Target, the CRISPR-associated protein Csx3 from bacteria: MKVVLCGPSHSGKSCLREGLKQVIQGLHRKGQAPYPFFITACPDGEGSWYAETVRRDPVLAEKLKKNYKSKFTWKFAQKVANDVQNTSLSFNLIDVGGRIDDKNRLIMQYATHAVILSRDVNLVPEWEQFCSELKLKTIAILQSDLEGVEDKLETEIPILKGSIHGLKRGEDVSTRPMVQKLAEVLVRLSQEV
Starting binder, a 63-residue minibinder: EEEEEFTEEQLEYIFFFFHKLRDNGVDIDKVFPEAIRLVIEIQRGGREITIEDIHELMQRAEQ

Co-folded model of the target and the binder:
Amino acid sequence: MKVVLCGPSHSGKSCLREGLKQVIQGLHRKGQAPYPFFITACPDGEGSWYAETVRRDPVLAEKLKKNYKSKFTWKFAQKVANDVQNTSLSFNLIDVGGRIDDKNRLIMQYATHAVILSRDVNLVPEWEQFCSELKLKTIAILQSDLEGVEDKLETEIPILKGSIHGLKRGEDVSTRPMVQKLAEVLVRLSQEV
Amino acid sequence: EEEEEFTEEQLEYIFFFFHKLRDNGVDIDKVFPEAIRLVIEIQRGGREITIEDIHELMQRAEQ
Repeated sequence: MKVVLCGPSHSGKSCLREGLKQVIQGLHRKGQAPYPFFITACPDGEGSWYAETVRRDPVLAEKLKKNYKSKFTWKFAQKVANDVQNTSLSFNLIDVGGRIDDKNRLIMQYATHAVILSRDVNLVPEWEQFCSELKLKTIAILQSDLEGVEDKLETEIPILKGSIHGLKRGEDVSTRPMVQKLAEVLVRLSQEV
Repeated sequence: EEEEEFTEEQLEYIFFFFHKLRDNGVDIDKVFPEAIRLVIEIQRGGREITIEDIHELMQRAEQ
């Protein structure tokens, strides 16, 4: 299973990814899911390990930051695409950049399914078209309701649709009802065939 | 001073390896010495880092 988490920038994809990670890793420890492997296709030099490195070794962190800026190139996209193509693991969730571009196309062409997260619902149709052109089966379309106070379920079948609230950096969203529901859908999908 | 011990190619391998570890929720402090040894061994062997390299390290760290 190779599922892409995609959608426009600033929709909270990283927060959702972390919440899904916590839920599915918890299920795996209970013997209820395969090991979930995560592949981040958008190189984020301000990620948690990078910030942790700055605290320990500012000189090393600066050198890594310089190399990270050069990794916004096609070389990084090619390495990630190779990982997606060649992985032998049964559960892979790929977090891609927030743009419809050739780098994302290069990576996503080796995936099988898509989850679309968008703060602006008007951008969903273009992401649906992009996924369709790449022959990805869209299994969820979710609105990111950053200012909301509750999740909303619209439909479960054939595509999980609804909204997830409060996908803000640093928030623990593993208990959000829609994060739990999406994790259930992903786990069930990973166990087919 | 410690960066004088790593070549530019080794720094690139470290970046990709640790990026993948973080993607999967690995506590870098717990695996740092083993992760560094492994990534340098892979680089010296002239091969690419694979998803299976990351997964194997993670499973060892869970034992």

The binder is a bundle of three helices, and it sits on a part of Csx3 with a mixed character. Greasy target side chains (W49, L60, L64, F72 and F76) lie among lysines such as K63, K75 and K79. Acidic residues, including D44, E52 and D83, are close by, and strand residues F37 to T40 line another part of the site. The binder's helix 1 makes many of the contacts, with F15 against the target's W49, Y68 and F76. Helix 2 meets W49 and R56, while helix 3 reaches Y35, F37, S88 and L89. Structures and effects on binding alike are computed here, not measured in an experiment. Each step below changes the best design so far, which serves as the template.

The first step is I28V, at the start of helix 2. In the template, the binder's I28 rests against the target's W49. Flagging I28V — probably looser than the template, which stays as it is. The model doesn't settle on a dependable placement for V28. Valine is smaller than isoleucine, so it may cover less of the tryptophan.

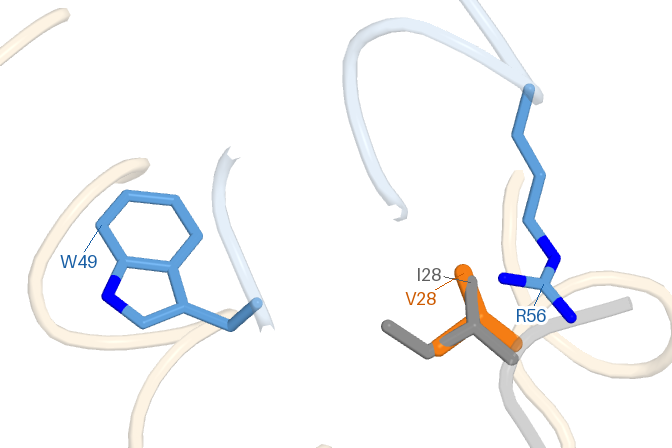
Close-up of I28V, with the old side chain in gray, the new one in orange, and the target's W49 and R56 in blue. Only one of the repeated predictions is pictured each time, with dashes for its possible hydrogen bonds; the text counts only contacts that most of the models share.

Next come two substitutions together, F18L in helix 1 and E52D in helix 3. The binder's F18 packs against the target's W49, and its E52 hydrogen-bonds to S88, through both the backbone and the side chain of that residue. The interaction made by the F18L, E52D variant is predicted to lose strength against the template, so neither change is kept. Neither new side chain is placed reliably. Leucine gives up an aromatic ring and aspartate is shorter than glutamate, and either could contribute to the loss.

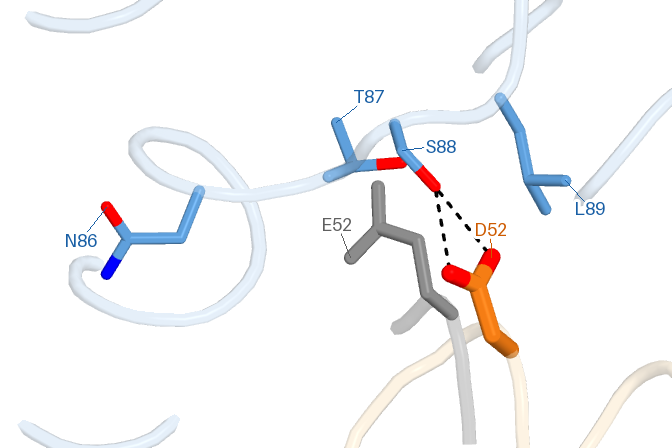
Close-up of E52D, with the target's N86, T87, S88 and L89.

The next step is D29S, in helix 2, where the binder's D29 forms a salt bridge with the target's R56. As a variant of the template, D29S is predicted to be an equally effective binder of the target, and the template stays put. S29 has no trustworthy pose, but serine carries no charge and can't replace the salt bridge. That pairing may therefore add little overall.

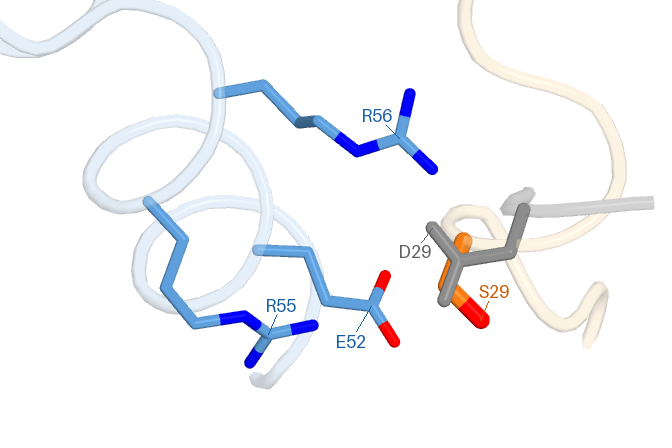
Close-up of D29S, with the target's E52, R55 and R56.

D23N follows, in helix 1. The binder's D23 hydrogen-bonds to T40 and packs on it, while its own backbone bonds to the target's K21. Now, when it comes to D23N, predicted binding to the target gets worse, and the aspartate remains. Asparagine is similar in size but uncharged. Its position is uncertain in the model, so the contacts don't explain the loss.

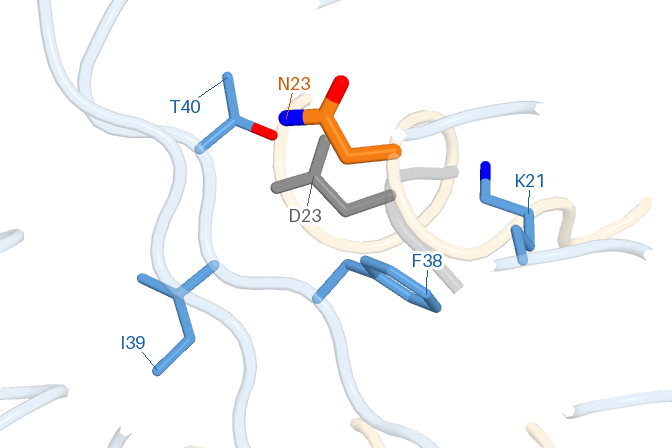
Close-up of D23N, with the target's K21, F38, I39 and T40.

The same region changes again with R22Q and D23A. The binder's R22 packs on the target's W49, and D23 has the contacts just described. Flagging R22Q with D23A — probably tighter than the template, so this pair becomes the new template. Q22 touches G47 and W49 and hydrogen-bonds to the backbone of S48 and W49. A23 keeps its backbone bond to K21 and packs on F38 and T40. Nearby, F18 gains contacts with T53 and L64, and H19 bonds to the backbone of D44. A polar, uncharged side chain at 22 plausibly suits the exposed backbone there, though the two substitutions can't be credited separately.

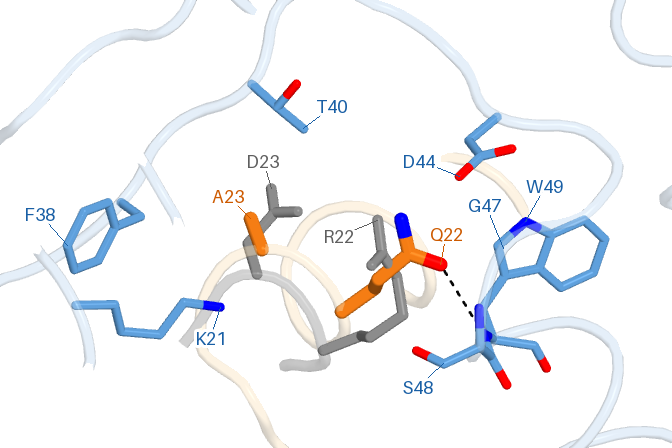
Close-up of R22Q and D23A, with the target's K21, F38, T40, D44, G47, S48 and W49.

Q22E then tests a charge at that position, in place of the glutamine that bonds to the backbone of S48 and W49. The interaction made by the Q22E variant is predicted to lose strength against the template, and Q22 stays. The model offers no firm position for E22, so the contacts leave the reason open.

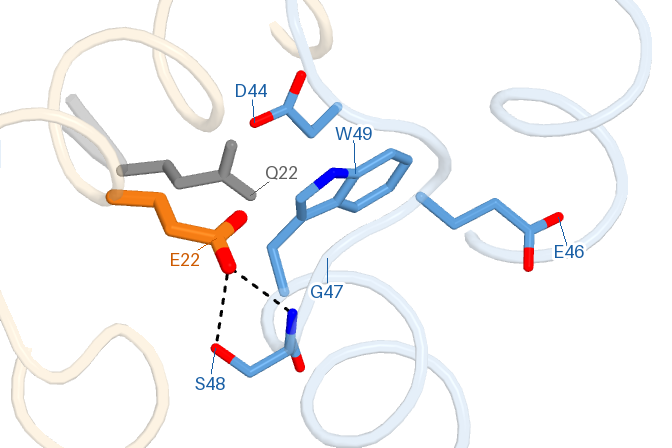
Close-up of Q22E, with the target's D44, E46, G47, S48 and W49.

Three substitutions arrive together: E2Y, F32Q and I49K. The binder's E2 has no lasting contact with the target, and I49 only grazes D83. F32, in helix 2, packs on the target's R56, D57 and L60. As a variant of the template, this triple is predicted to be a far weaker binder of the target, and it is dropped. None of the three new side chains is placed with confidence. Swapping an aromatic ring for a polar chain at 32 is a plausible contributor, but the blame can't be divided.

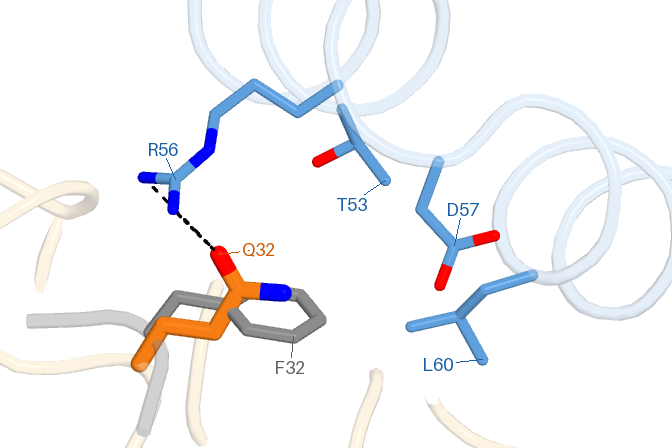
Close-up of F32Q, with the target's T53, R56, D57 and L60.

Another trio is E2Q, F16D and Q22E. E2 is still without a steady contact, F16 packs on the target's F72, F76 and K79, and Q22 makes its usual bonds to the loop. Now, when it comes to E2Q, F16D and Q22E, predicted binding to the target gets worse, and the template holds. D16 keeps only K79 and sits near the like charge of D83. E22 hydrogen-bonds to S48 and W49, H19 picks up T40, and F32 picks up T53, while I14 loses L60 and F15 loses P43 and L64. Trading an aromatic ring for a negative charge at 16 probably hurts, although Q22E was already unfavorable alone.

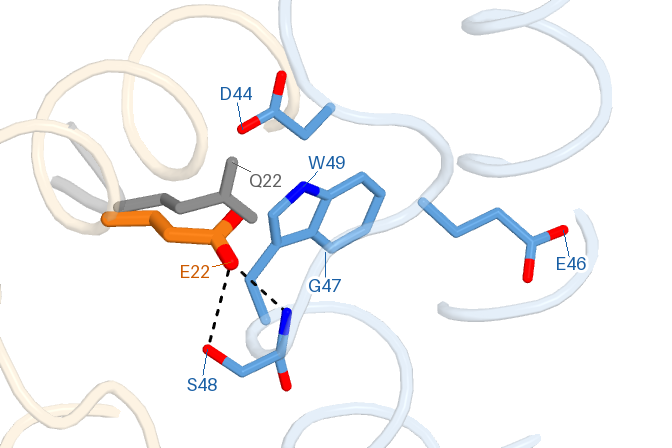
Close-up of Q22E, with the target's D44, E46, G47, S48 and W49.

F32 changes once more, now with F32A, I49E and H55Q. The ring of F32 covers R56, D57 and L60, I49 lies at the fringe near D83, and H55, in helix 3, packs on the target's L89. Flagging F32A, I49E and H55Q — probably far looser than the template, which is retained. No new side chain has a reliable pose. Alanine is much smaller than phenylalanine, so lost packing at 32 may matter, but the other two changes could share in the damage.

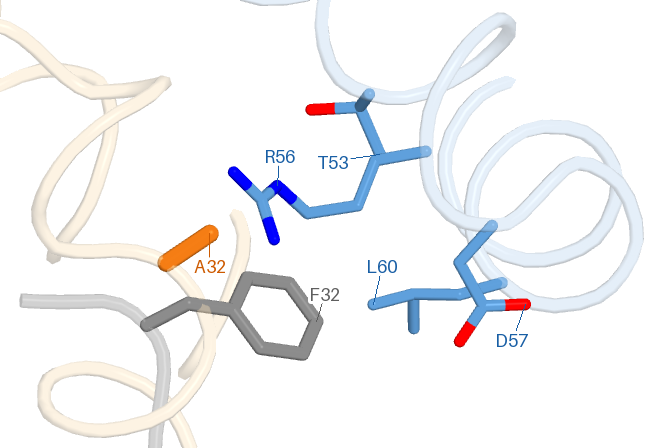
Close-up of F32A, with the target's T53, R56, D57 and L60.

H55V looks at helix 3 alone, starting from a histidine that packs on L89. The interaction made by the H55V variant is predicted to keep the strength of the template, and no update follows. V55 touches both F37 and L89, but F15 loses L64, H19 loses its bond to the backbone of D44, and Q22 loses G47. The extra greasy contact may be offset by those losses.

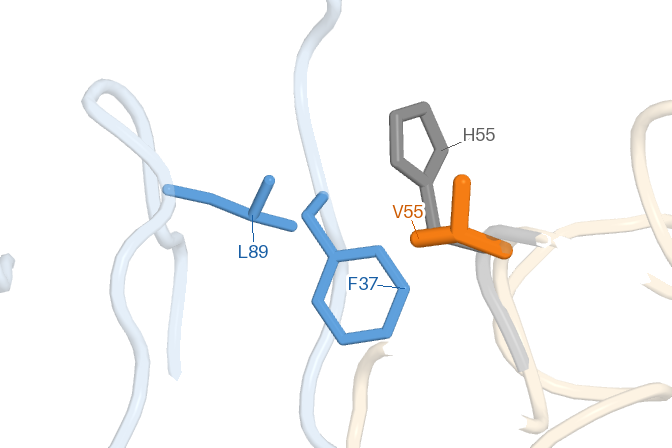
Close-up of H55V, with the target's F37 and L89.

M58G is next, also in helix 3, where the binder's M58 packs on the target's Y35 and F37. As a variant of the template, M58G is predicted to be a weaker binder of the target, so M58 stays. G58 has only a marginal contact with Y35. H19 also loses D44, Q22 loses G47, and A23 loses its backbone bond to K21. Glycine has no side chain to cover the two aromatics, which is the likely reason.

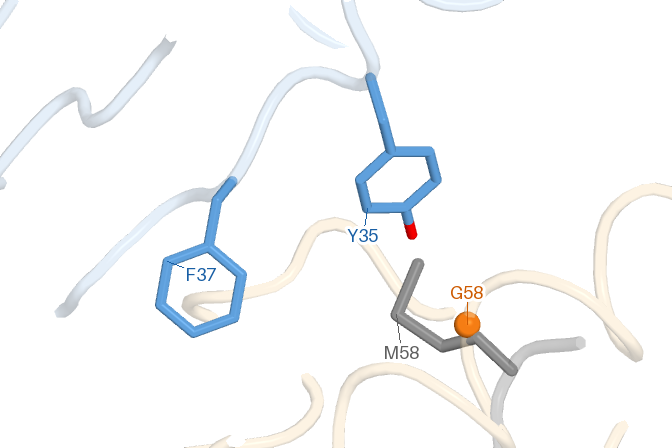
Close-up of M58G, with the target's Y35 and F37.

In helix 1, E12F replaces a charged residue with an aromatic one. The binder's E12 packs on K71, F72 and K75 and forms a salt bridge with K75. Now, when it comes to E12F, predicted binding to the target gets better, and F12 enters the template. The ring packs on F72, K75, F76 and K79. F16 adds V80 and D83, and the backbone of I49 bonds to K79, while I14 loses L60 and Q22 loses G47. Greasy contact with F72 and F76 seems to be worth more here than the salt bridge.

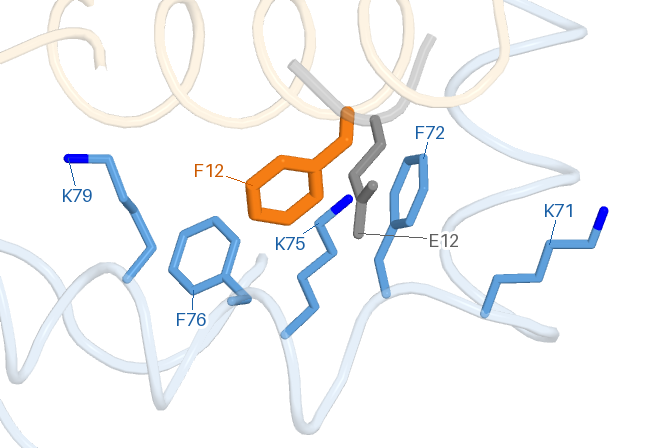
Close-up of E12F, with the target's K71, F72, K75, F76 and K79.

H19L, I54V and M58V are made together. The binder's H19 packs on P43, D44, W49 and F76 and hydrogen-bonds to W49 and the backbone of D44. I54 packs on F37, and M58 on Y35 and F37. Flagging H19L, I54V and M58V — probably indistinguishable from the template, which doesn't change. L19 keeps P43, W49 and F76 without the hydrogen bonds, V54 keeps F37, and V58 keeps Y35. All three remain greasy enough to hold much of their packing, which may be why the trio breaks even.

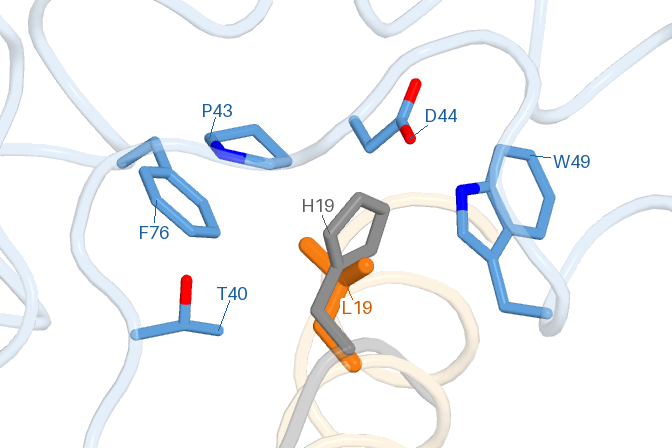
Close-up of H19L, with the target's T40, P43, D44, W49 and F76.

E3S, L11V and K20Q come as a group. The binder's E3 has no steady contact. L11 packs on the target's L64, and K20 packs on I39 and hydrogen-bonds to the backbone of T40. The interaction made by the E3S, L11V, K20Q variant is predicted to gain a great deal of strength over the template, and it becomes the new one. V11 touches K63, L64 and F72, Q20 keeps the bond to T40, and S3 stays clear of the target. I14 regains L60 and I28 reaches the target's E52, while F16 loses V80 and D83. Better greasy contact at 11 may help, but the gain belongs to the group.

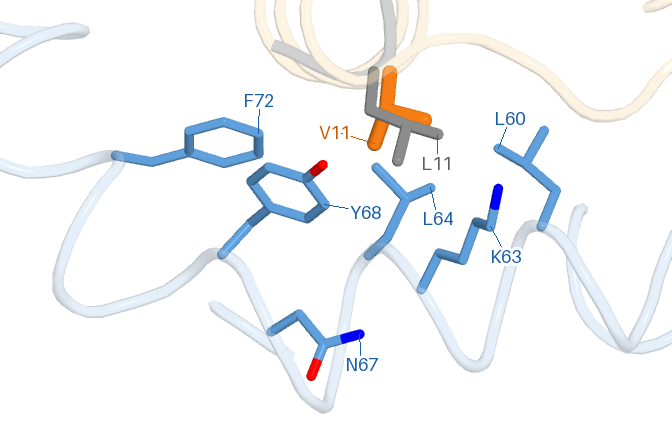
Close-up of L11V, with the target's L60, K63, L64, N67, Y68 and F72.

I14Y, E48S and I51A are also tested as one. The binder's I14 packs on L60, E48 forms a salt bridge with K79 but sits near D83, and I51 packs on F37, I39 and D83. As a variant of the template, I14Y with E48S and I51A is predicted to be a far weaker binder of the target, and all three are discarded. Y14 finds W49, T53 and L64 and hydrogen-bonds to T53, yet S48 touches nothing steadily and A51 keeps only F37. The lost salt bridge and the smaller side chain at 51 are reasonable suspects, not proven ones.

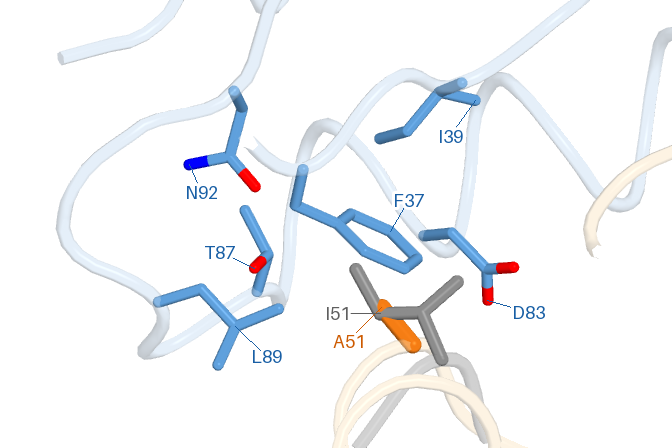
Close-up of I51A, with the target's F37, I39, D83, T87, L89 and N92.

H19M returns to the histidine that packs on P43, D44, W49 and F76 and hydrogen-bonds to W49 and the backbone of D44. Now, when it comes to H19M, predicted binding to the target stays where it was, and H19 remains. M19 holds on to P43, W49 and F76 but makes neither hydrogen bond. The shared greasy packing probably matters most at this position.

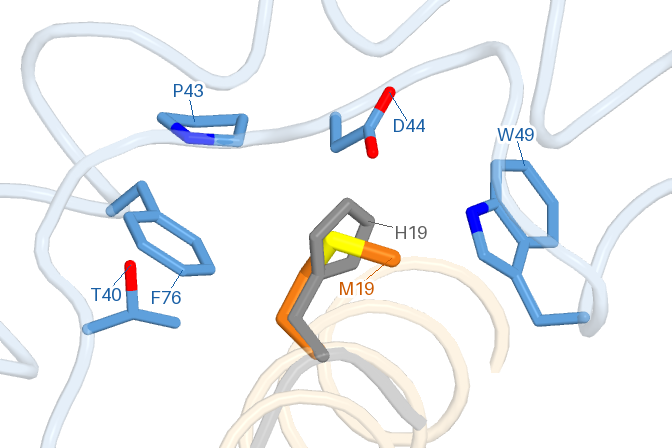
Close-up of H19M, with the target's T40, P43, D44, W49 and F76.

With Q22D, a shorter acid takes the place of Q22, which bonds to D44, S48 and the backbone of S48 and W49. Flagging Q22D — probably indistinguishable from the template, which is left alone. D22 keeps just one hydrogen bond, to S48. F18 gains T53 and the backbone of I28 bonds to the target's E52, which may compensate.

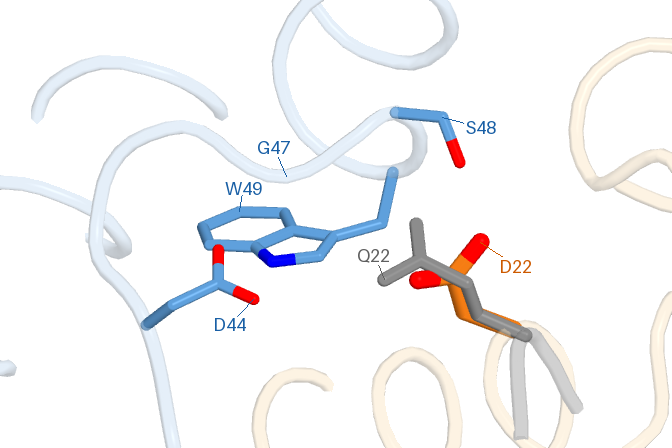
Close-up of Q22D, with the target's D44, G47, S48 and W49.

E8Q, Q20S and E52D are combined next. The binder's E8 has no steady contact, Q20 bonds to the backbone of T40, and E52 bonds to the side chain and backbone of S88. The interaction made by the E8Q, Q20S, E52D variant is predicted to lose a great deal of strength against the template, so it is rejected. Q8 gains N67 and K69, but S20 has no steady contact and D52 keeps only the side chain of S88. The shorter side chains at 20 and 52 may fall short of their partners, though the effects can't be separated.

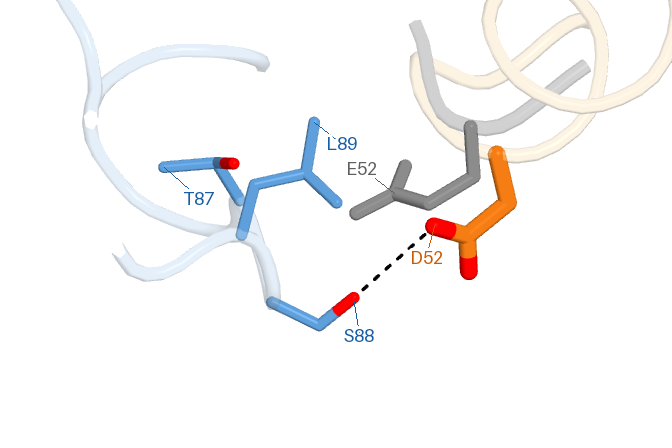
Close-up of E52D, with the target's T87, S88 and L89.

The best design overall is therefore the one that arose with E3S, L11V and K20Q, and it also carries R22Q, D23A and E12F. It is predicted to bind far better than the starting design, though whether it binds at all is untested.

Best design: EESEEFTEEQVFYIFFFFHQLQANGVDIDKVFPEAIRLVIEIQRGGREITIEDIHELMQRAEQ

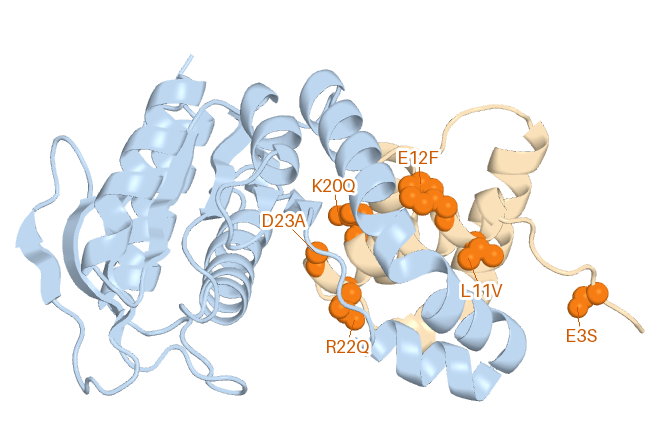
The whole final complex, with the target in pale blue, the binder in pale orange, and the side chains that differ from the start as orange spheres.

What does this target want from a binder? The predictions favor a greasy face on helix 1. Phenylalanine at 12 has the clearest support, since it was tested alone and meets F72 and F76. F15 and F16 work the same patch, and an acid at 16 appears only in a losing group. Valine at 11 looks promising, but it was never tested apart from its companions. Position 19 accepts histidine, leucine or methionine, as long as the packing on P43, W49 and F76 survives.

Near S48 and T40, the predictions favor polar side chains that can bond to the target's backbone. Glutamine suits 22 and 20. At 22, aspartate is tolerated in the later template, while glutamate loses in the earlier one, so a simple rule about charge doesn't hold. Alanine at 23 comes with a gain only alongside R22Q, and asparagine there does worse than the original aspartate.

On helix 2, keep isoleucine at 28 and a large aromatic at 32, since both replacements of F32 sit in heavily losing groups. The salt bridge from D29 looks dispensable. On helix 3, position 58 needs a real side chain: glycine loses, while valine is tolerated in company. Histidine or valine serves at 55, and I51 and E52 are best left alone, as is E48 in the loop before them, though their substitutions were tested only in groups. Above all, avoid shrinking the side chains that cover the target's aromatics, and don't assume that a salt bridge is worth more than good greasy contact.